# Reading a binding surface: an antibody Fv on ribosomal protein bL21

The surface this binder covers is mostly β-strand: a greasy stretch of leucine, valine and alanine, with charged and polar residues around it and a loop at one edge. It belongs to the large ribosomal subunit protein bL21 from a Patescibacteria bacterium. The binder is an antibody Fv, a heavy-chain and a light-chain variable domain. Every structure and every verdict below is a computer prediction, with no laboratory evidence behind it.

Target sequence: MKAVIKTGGKQYLVGENDVLVVDKLPEAEAAKVTFNEVLLTADDEGKTVTLGTPTVAEAKVEAEVVQQFKDDKLRVFKMRRRKRYRKSMGHRQDLTKIKIVSITA

Starting design: VH: EVQLVESGGNLVQPGGSLRLSCEVSGFTDDINFFSWVRQAPGQGLEWLSIIWFKNFIHYAESVKDRFTISRPDSKNTLYLQMNSLRAEDTGTYFCARIDLEGYHSLDVWGQGTTVTVSS VL: DIQMTQSPSSLSASVGDRVTITCQASQDISNGLNWYQQKPGKAPKLLIYGASNLHTGVSSKFSGSGSGTHFTLTISSLQPEDIATYYCQQGGSPKFSFGGGTKVEIK

Backbone model:
Amino acid sequence: MKAVIKTGGKQYLVGENDVLVVDKLPEAEAAKVTFNEVLLTADDEGKTVTLGTPTVAEAKVEAEVVQQFKDDKLRVFKMRRRKRYRKSMGHRQDLTKIKIVSITA
Amino acid sequence: EVQLVESGGNLVQPGGSLRLSCEVSGFTDDINFFSWVRQAPGQGLEWLSIIWFKNFIHYAESVKDRFTISRPDSKNTLYLQMNSLRAEDTGTYFCARIDLEGYHSLDVWGQGTTVTVSS
Amino acid sequence: DIQMTQSPSSLSASVGDRVTITCQASQDISNGLNWYQQKPGKAPKLLIYGASNLHTGVSSKFSGSGSGTHFTLTISSLQPEDIATYYCQQGGSPKFSFGGGTKVEIK
Repeated sequence: MKAVIKTGGKQYLVGENDVLVVDKLPEAEAAKVTFNEVLLTADDEGKTVTLGTPTVAEAKVEAEVVQQFKDDKLRVFKMRRRKRYRKSMGHRQDLTKIKIVSITA
Repeated sequence: EVQLVESGGNLVQPGGSLRLSCEVSGFTDDINFFSWVRQAPGQGLEWLSIIWFKNFIHYAESVKDRFTISRPDSKNTLYLQMNSLRAEDTGTYFCARIDLEGYHSLDVWGQGTTVTVSS
Repeated sequence: DIQMTQSPSSLSASVGDRVTITCQASQDISNGLNWYQQKPGKAPKLLIYGASNLHTGVSSKFSGSGSGTHFTLTISSLQPEDIATYYCQQGGSPKFSFGGGTKVEIK
């Protein structure tokens, strides 16, 4: 089963056992997280798509926090793309790696 | 802001084929869904197809088995392959973005591309 | 598949009139009904989504109501710039459908 979840103002396409990185969540490593904002679900065979209005009622995505970390590779240099003036502003964004445990529709 | 531009509309004989393209630009989020909609001259809007995911595709019965929607993973381009074209396929073809949080409304539209199927 | 029956198919009204257009779904679609305006030679524009929510940048003279199977679009005071064809669309199922349209003209 696949789902589109909304967390941290962003949408993510997830499937069971997927590992993905999202904006920082408050839970500690190894903690369980439940996502109730599920916008869409689909079975693995592509037969059934259930649309939310705007969320799919009673749908839940359960995940486990794998890692809390900072991304030191995020760079903001579009305004400094002139030749000779490429500067990296060391902006570190707080991120959470999660593993999708189950999708209940 | 998202912009959509269709192309590939042309004059074609019955039984012929065309491939329409929809170039998508300006998006900032990872997930965008798109639909094809057509309008025969002087007629209403007709929904044609949606590709939700690579294997999750829906078609209107009027075009099922003749039309194929696709979206290559590495491209910001949506395609509509149209085979076995008929006179009733004549019209303007639009691509539109689906807003999941907006009750699956079509919130961004292209300008359309014109297909004429005539002997 | 969900059929959308829109009425009337056309109407003619005077400047300043309140105009009401209806849309009926063959199945319960909750609030999953959207309204569009289309002027000749142009792409449709979203007016109302989710039965009653005004799309960004749309005039508040447009309003929507209803749920389930019966929905209305209202233009509070018809003006020349509102001459267009109006469509409802259901997004409550993975296969969308449009109403037949309502052509609005000024007398």

Residues are numbered sequentially along each chain, and H104Y means that histidine 104 is replaced by tyrosine. In the starting model, heavy-chain I31, W52 and F53 cover the target's V4, L13, L40 and L51. Heavy-chain F56 and H58 sit by V49, E101 pairs with K6, and Y103 rests on T53 and P54. The light-chain contributes less, mainly P94 against V49.

Each mutant is built on the reference, the best design so far, and replaces it only if predicted to be stronger.

## The tip of CDR-H3, beside L40 and L51

Q: Heavy-chain H104, in CDR-H3, touches the target's L51 and hydrogen-bonds to the backbone of G52. Light-chain G91, in CDR-L3, lies near L51. Would H104Y/G91I be considered an affinity-maturing change?

A: No, predicted affinity stays flat. Y104 reaches L40 as well as L51, but its hydrogen bond moves to the backbone of L39. I91 makes only slight contact with L51 and T53. Perhaps the added contact and the lost G52 bond offset each other.

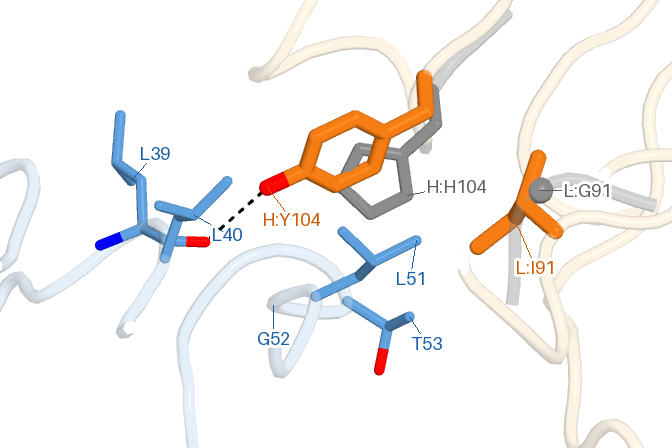
Heavy-chain H104Y and light-chain G91I near the target's L39, L40, L51, G52 and T53, with old side chains gray, new ones orange and target residues blue. The close-ups each come from a single predicted structure, whose polar contacts are dashed; some don't hold up in repeat predictions, and the text doesn't count them.

Q: After heavy-chain H104F alone, does the binder bind the target more or less avidly?

A: More avidly, according to the prediction, and this mutant becomes the reference. F104 gives up histidine's hydrogen bond to G52 but lies against L40, L51 and G52. A likely reason is that a nonpolar aromatic ring suits these leucines better than a polar one.

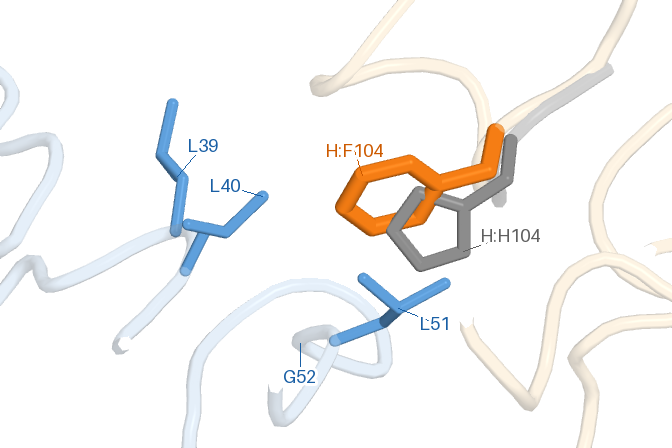
Heavy-chain H104F with the target's L39, L40, L51 and G52.

## The light-chain edge, near T53

Q: Light-chain S30, in CDR-L1, only grazes the target's T53. Is the S30E variant a stronger binder than the reference?

A: No, the two are predicted to be equivalent. E30 gains a hydrogen bond to T53, while heavy-chain I31 loses its contact with V4. One extra polar contact at this edge may simply be worth little.

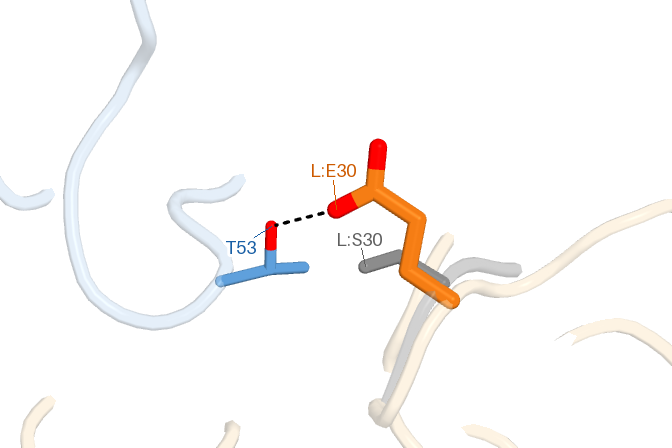
Light-chain S30E beside the target's T53.

Q: Light-chain G91 and S93, both in CDR-L3, lie close to L51 without settling on it. How does G91Y/S93G look for binding?

A: Poor; binding is predicted to deteriorate. Y91 now presses on L51 and T53, G93 stays at the margin, and heavy-chain F56 picks up E45. The contacts grow while the prediction falls, so they don't explain the result, and the two substitutions can't be separated.

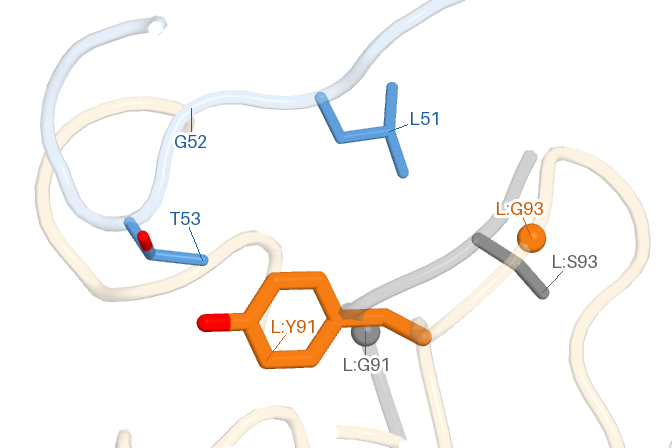
Light-chain G91Y and S93G near the target's L51, G52 and T53.

## CDR-H2 over V49 and CDR-H3 toward P54

Q: Heavy-chain K54 and H58 are both in CDR-H2; K54 has no lasting contact, while H58 sits against the target's V49. Is the K54D/H58F variant a stronger binder?

A: Yes, it is predicted to be stronger, and both substitutions enter the reference. F58 keeps the V49 contact with a nonpolar ring, a plausible gain beside valine. D54 still touches nothing, so its share is unknown. Nearby, heavy-chain F56 also reaches T48, and light-chain P94 reaches L51.

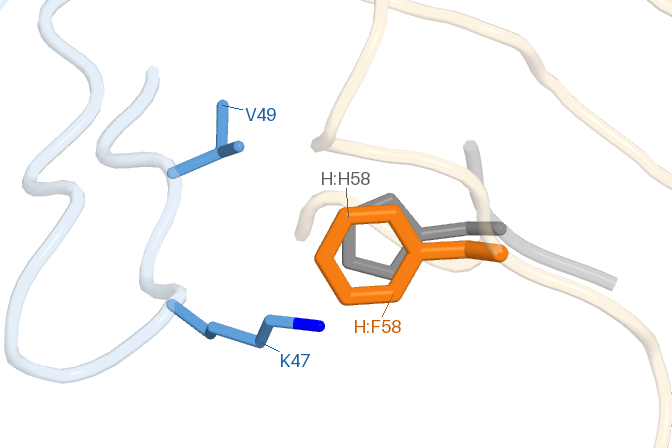
Heavy-chain H58F with the target's K47 and V49.

Q: Heavy-chain Y103, in CDR-H3, lies over T53 and P54, while light-chain F96, in CDR-L3, is only near L51. Would Y103H/F96W be considered an affinity-maturing change?

A: No, it is predicted to erode affinity. H103 has only a loose hold on T53 and P54, W96 is no closer to L51 than F96 was, and light-chain S30 loses T53. The smaller ring at 103 is a reasonable suspect, though the pair was tested together.

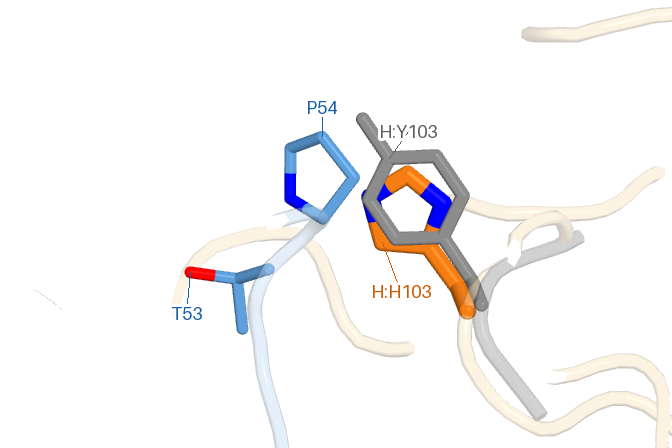
Heavy-chain Y103H beside the target's T53 and P54.

Q: Two heavy-chain residues change together: F58, against V49, and F104, against L40, L51 and G52. After F58L/F104Y, does the binder bind the target more or less avidly?

A: Much less avidly, by prediction. L58 loses V49. Y104 hydrogen-bonds to the backbone of L39 and G52 but keeps only L51 as a packing partner. Contacts also disappear between F33 and V4, W52 and V49, and F56 and A42, although N55 gains a hydrogen bond to the backbone of D44 and F56 gains G46. Lost nonpolar contact is the likeliest theme, with neither substitution singled out.

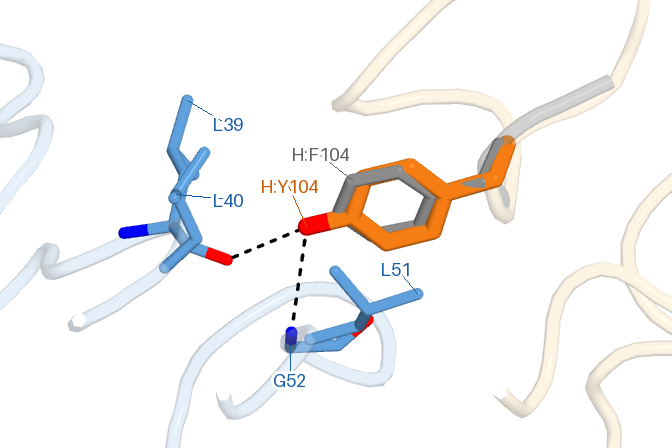
Heavy-chain F104Y with the target's L39, L40, L51 and G52.

Q: Heavy-chain F56, in CDR-H2, spreads over A42, D43, D44, K47, T48 and V49. Is the F56I/F104H variant, both changes in the heavy-chain, a stronger binder than the reference?

A: No, it is predicted to be weaker. I56 touches only G46, and H104 returns to L51 and the backbone of G52, giving up L40. W52 loses V49, while light-chain S30 and P94 lose T53 and L51. Both new side chains cover less of the target, which may be the cost.

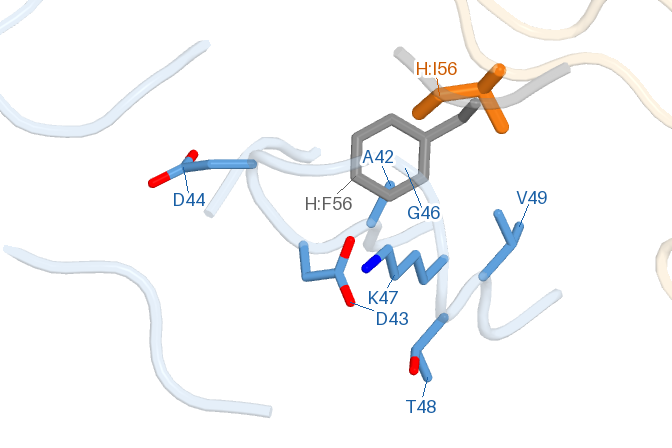
Heavy-chain F56I near the target's A42, D43, D44, G46, K47, T48 and V49.

Q: Heavy-chain D30, in CDR-H1, rests on the target's Q11. How does D30S/F104Y, again all heavy-chain, look for binding?

A: Poor; the model expects weaker binding. S30 has only a faint contact with Q11. Y104 hydrogen-bonds to the backbone of L39 and G52 and stays against L51 and G52, but loses L40. Light-chain S30 and P94 also lose T53 and L51. Tyrosine's added polarity near L40 may count against it, but D30S could contribute too.

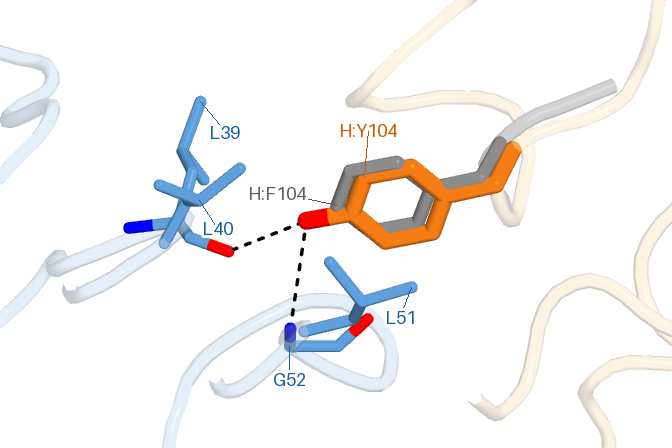
Heavy-chain F104Y with the target's L39, L40, L51 and G52.

Q: Heavy-chain E101, in CDR-H3, forms a salt bridge with K6, hydrogen-bonds to Q11 and touches L39. Is the E101D/F104L variant a stronger binder?

A: No, it's predicted to be a far weaker one. D101 keeps the salt bridge and the hydrogen bond but loses L39, and L104 holds L51 alone. I31's backbone hydrogen bond to Q11 goes, as do W52's contact with V49 and F56's with D43, while F56 gains G46. Since the charge pairing survives, lost nonpolar contact seems the better explanation.

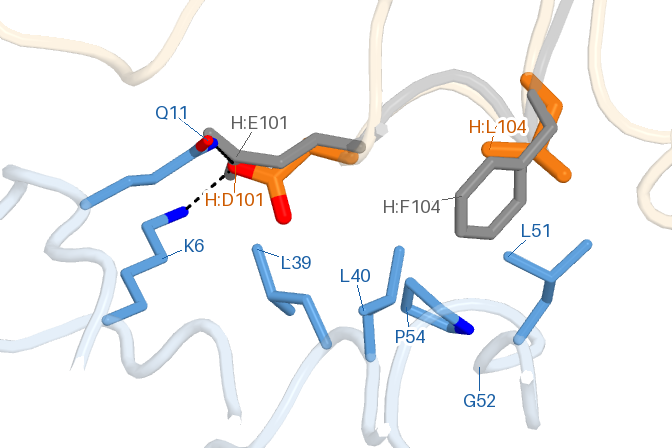
Heavy-chain E101D and F104L near the target's K6, Q11, L39, L40, L51, G52 and P54.

Q: Would heavy-chain Y103A/F104M, two neighbors in CDR-H3, be considered an affinity-maturing change?

A: No, it is expected to erode affinity. A103 leaves T53 and P54 altogether, and M104 keeps L51 but not L40 or G52. Light-chain S30 and P94 lose T53 and L51 as well. Two aromatic rings vanish at once, probably leaving the surface less well covered.

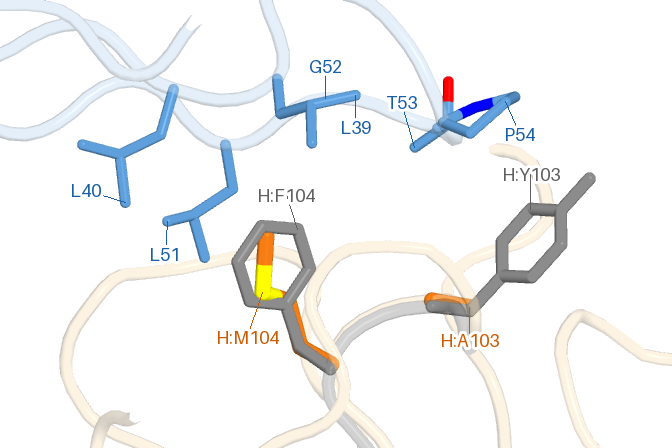
Heavy-chain Y103A and F104M near the target's L39, L40, L51, G52, T53 and P54.

## The light-chain loops around T53

Q: Light-chain G32, in CDR-L1, has no firm contact, and G92, in CDR-L3, is only close to L51. After G32A/G92Y, does the binder bind the target more or less avidly?

A: More avidly, it is predicted, and both substitutions join the reference. Y92 settles on T53 and A32 comes near it, while P94 loses L51. The larger aromatic side chain plausibly adds contact where glycine offered little, though A32 may also help.

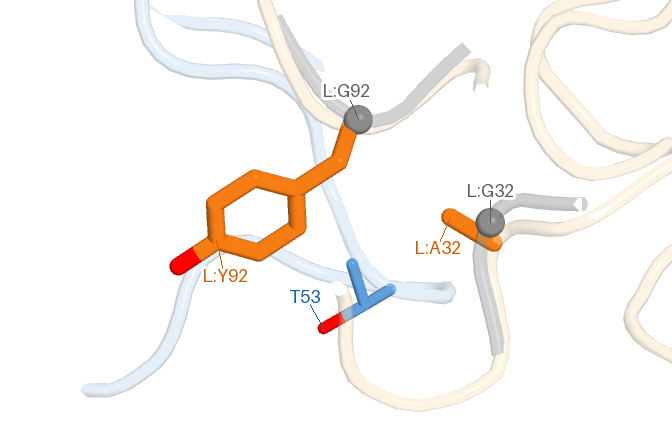
Light-chain G32A and G92Y beside the target's T53.

Q: Is the light-chain G91S variant a stronger binder than the reference?

A: No, it is predicted to be equivalent. S91 stays just within reach of L51, as G91 was. Around it, heavy-chain I31 gains L13, heavy-chain E101 loses L39 and light-chain S30 loses T53. A small residue replacing a smaller one probably changes little here.

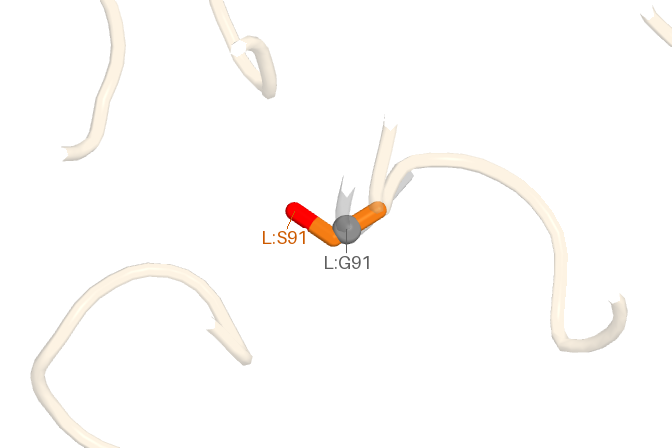
Light-chain G91S, with no target residue close enough to be drawn.

## Back across the heavy-chain loops

Q: Heavy-chain I98, in CDR-H3, has no direct hold on the target. How does I98V look for binding?

A: Unremarkable, with predicted binding unchanged. V98 doesn't touch the target either, and both side chains are nonpolar and similar in size, so a flat result is unsurprising.

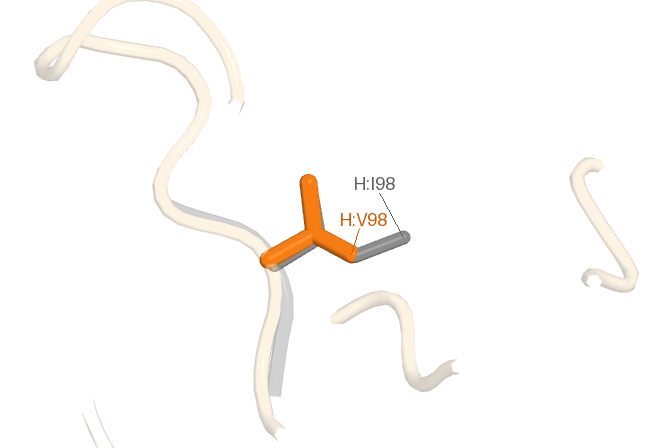
Heavy-chain I98V, with no target residue close enough to be drawn.

Q: Is the variant joining heavy-chain F56I to light-chain S30E a stronger binder?

A: No, it is predicted to bind about as well. I56 keeps K47 and V49 but leaves A42, D43, D44 and T48, and heavy-chain F58 loses V49. E30 holds T53 and adds a hydrogen bond to it. That bond may offset some loss, but the contacts don't settle the matter.

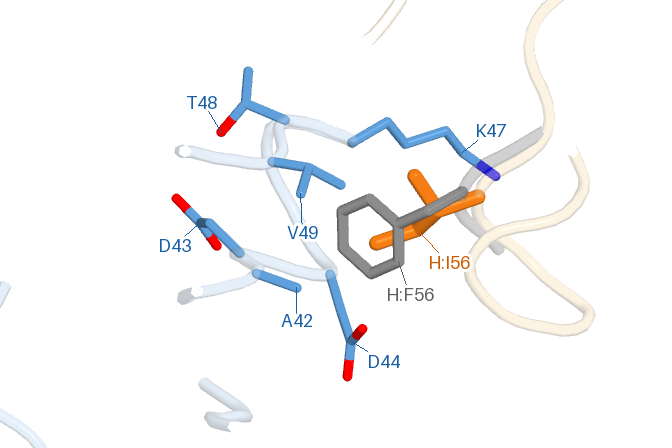
Heavy-chain F56I near the target's A42, D43, D44, K47, T48 and V49.

Q: Would heavy-chain Y103N/F104L be considered an affinity-maturing change?

A: No, it is predicted to erode affinity severely. N103 has only a light touch on T53 and P54, L104 keeps L51 but loses L40 and G52, and light-chain S30 loses T53. Losing both aromatic rings is a plausible cause, with the shares unresolved.

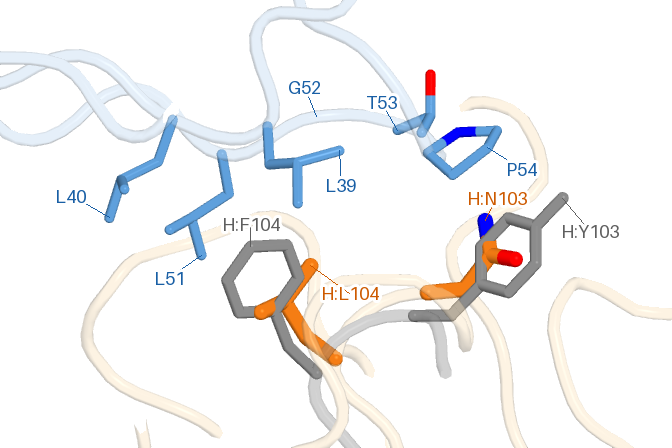
Heavy-chain Y103N and F104L near the target's L39, L40, L51, G52, T53 and P54.

Q: Heavy-chain W52, in CDR-H2, covers L40, V49 and L51. After W52L/F56I, both in that loop, does the binder bind the target more or less avidly?

A: Apparently neither; predicted binding looks unchanged. L52 keeps only L40, and I56 only G46. Heavy-chain F53 gains V4 and light-chain P94 gains L51, which may compensate in part, but such a large loss of contact would suggest a worse result.

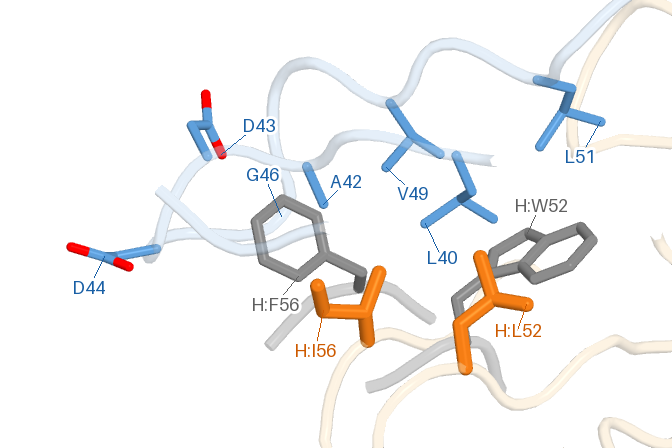
Heavy-chain W52L and F56I near the target's L40, A42, D43, D44, G46, V49 and L51.

Q: Heavy-chain F33, in CDR-H1, touches V4, while light-chain N31, in CDR-L1, touches nothing firmly. Is the F33I/N31S variant a stronger binder than the reference?

A: No, it is predicted to be equivalent. I33 loses V4, S31 remains without a contact, and heavy-chain L100 gains L40. That new nonpolar contact may make up for the lost one.

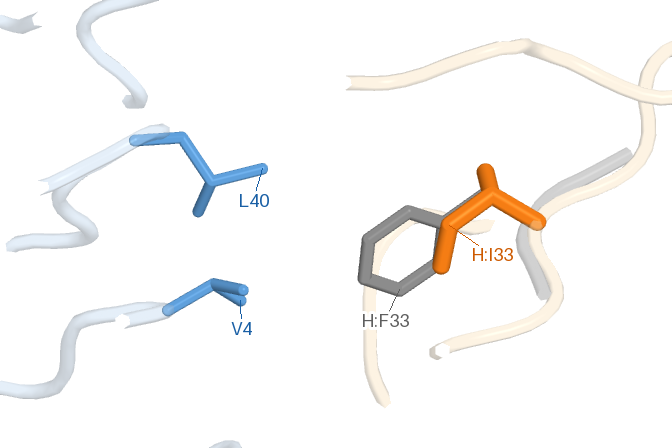
Heavy-chain F33I near the target's V4 and L40.

The overall best is therefore the reference carrying heavy-chain K54D, H58F and H104F with light-chain G32A and G92Y. It is predicted to be far stronger than the starting design.

Best design: VH: EVQLVESGGNLVQPGGSLRLSCEVSGFTDDINFFSWVRQAPGQGLEWLSIIWFDNFIFYAESVKDRFTISRPDSKNTLYLQMNSLRAEDTGTYFCARIDLEGYFSLDVWGQGTTVTVSS VL: DIQMTQSPSSLSASVGDRVTITCQASQDISNALNWYQQKPGKAPKLLIYGASNLHTGVSSKFSGSGSGTHFTLTISSLQPEDIATYYCQQGYSPKFSFGGGTKVEIK

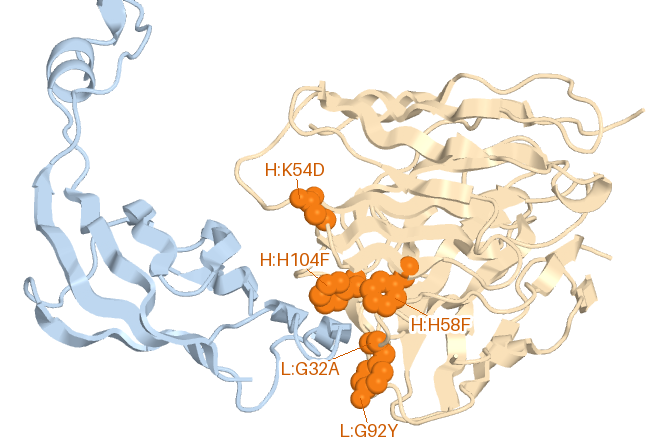
The whole complex, with the target pale blue, the binder pale orange and the side chains that differ from the start shown as orange spheres.

## What this target wants from a binder

The predictions favor a nonpolar aromatic side chain at heavy-chain 104, against L40, L51 and G52. Phenylalanine beats histidine there in a direct test. Tyrosine, leucine, methionine and a return to histidine all appear in weaker mutants once phenylalanine is in place, though always alongside another change.

At heavy-chain 103, tyrosine over T53 and P54 is the safer choice: histidine, alanine and asparagine each come with a loss, never in isolation. Phenylalanine at heavy-chain 58 suits V49, with the caveat that it arrived with K54D. An acidic residue at heavy-chain 101 answers K6; glutamate also reaches L39, but whether aspartate alone would cost anything is untested.

Heavy-chain 33, 52 and 56 look more forgiving, since smaller nonpolar residues there can leave the prediction flat despite lost contacts. On the light-chain, tyrosine at 92 appears useful against T53, with A32 possibly sharing the credit. Position 91 gains nothing from serine, and tyrosine there came with a loss alongside S93G.

What to avoid, then, is trimming or adding polarity to the CDR-H3 tip, and assuming that more contacts always mean a better prediction.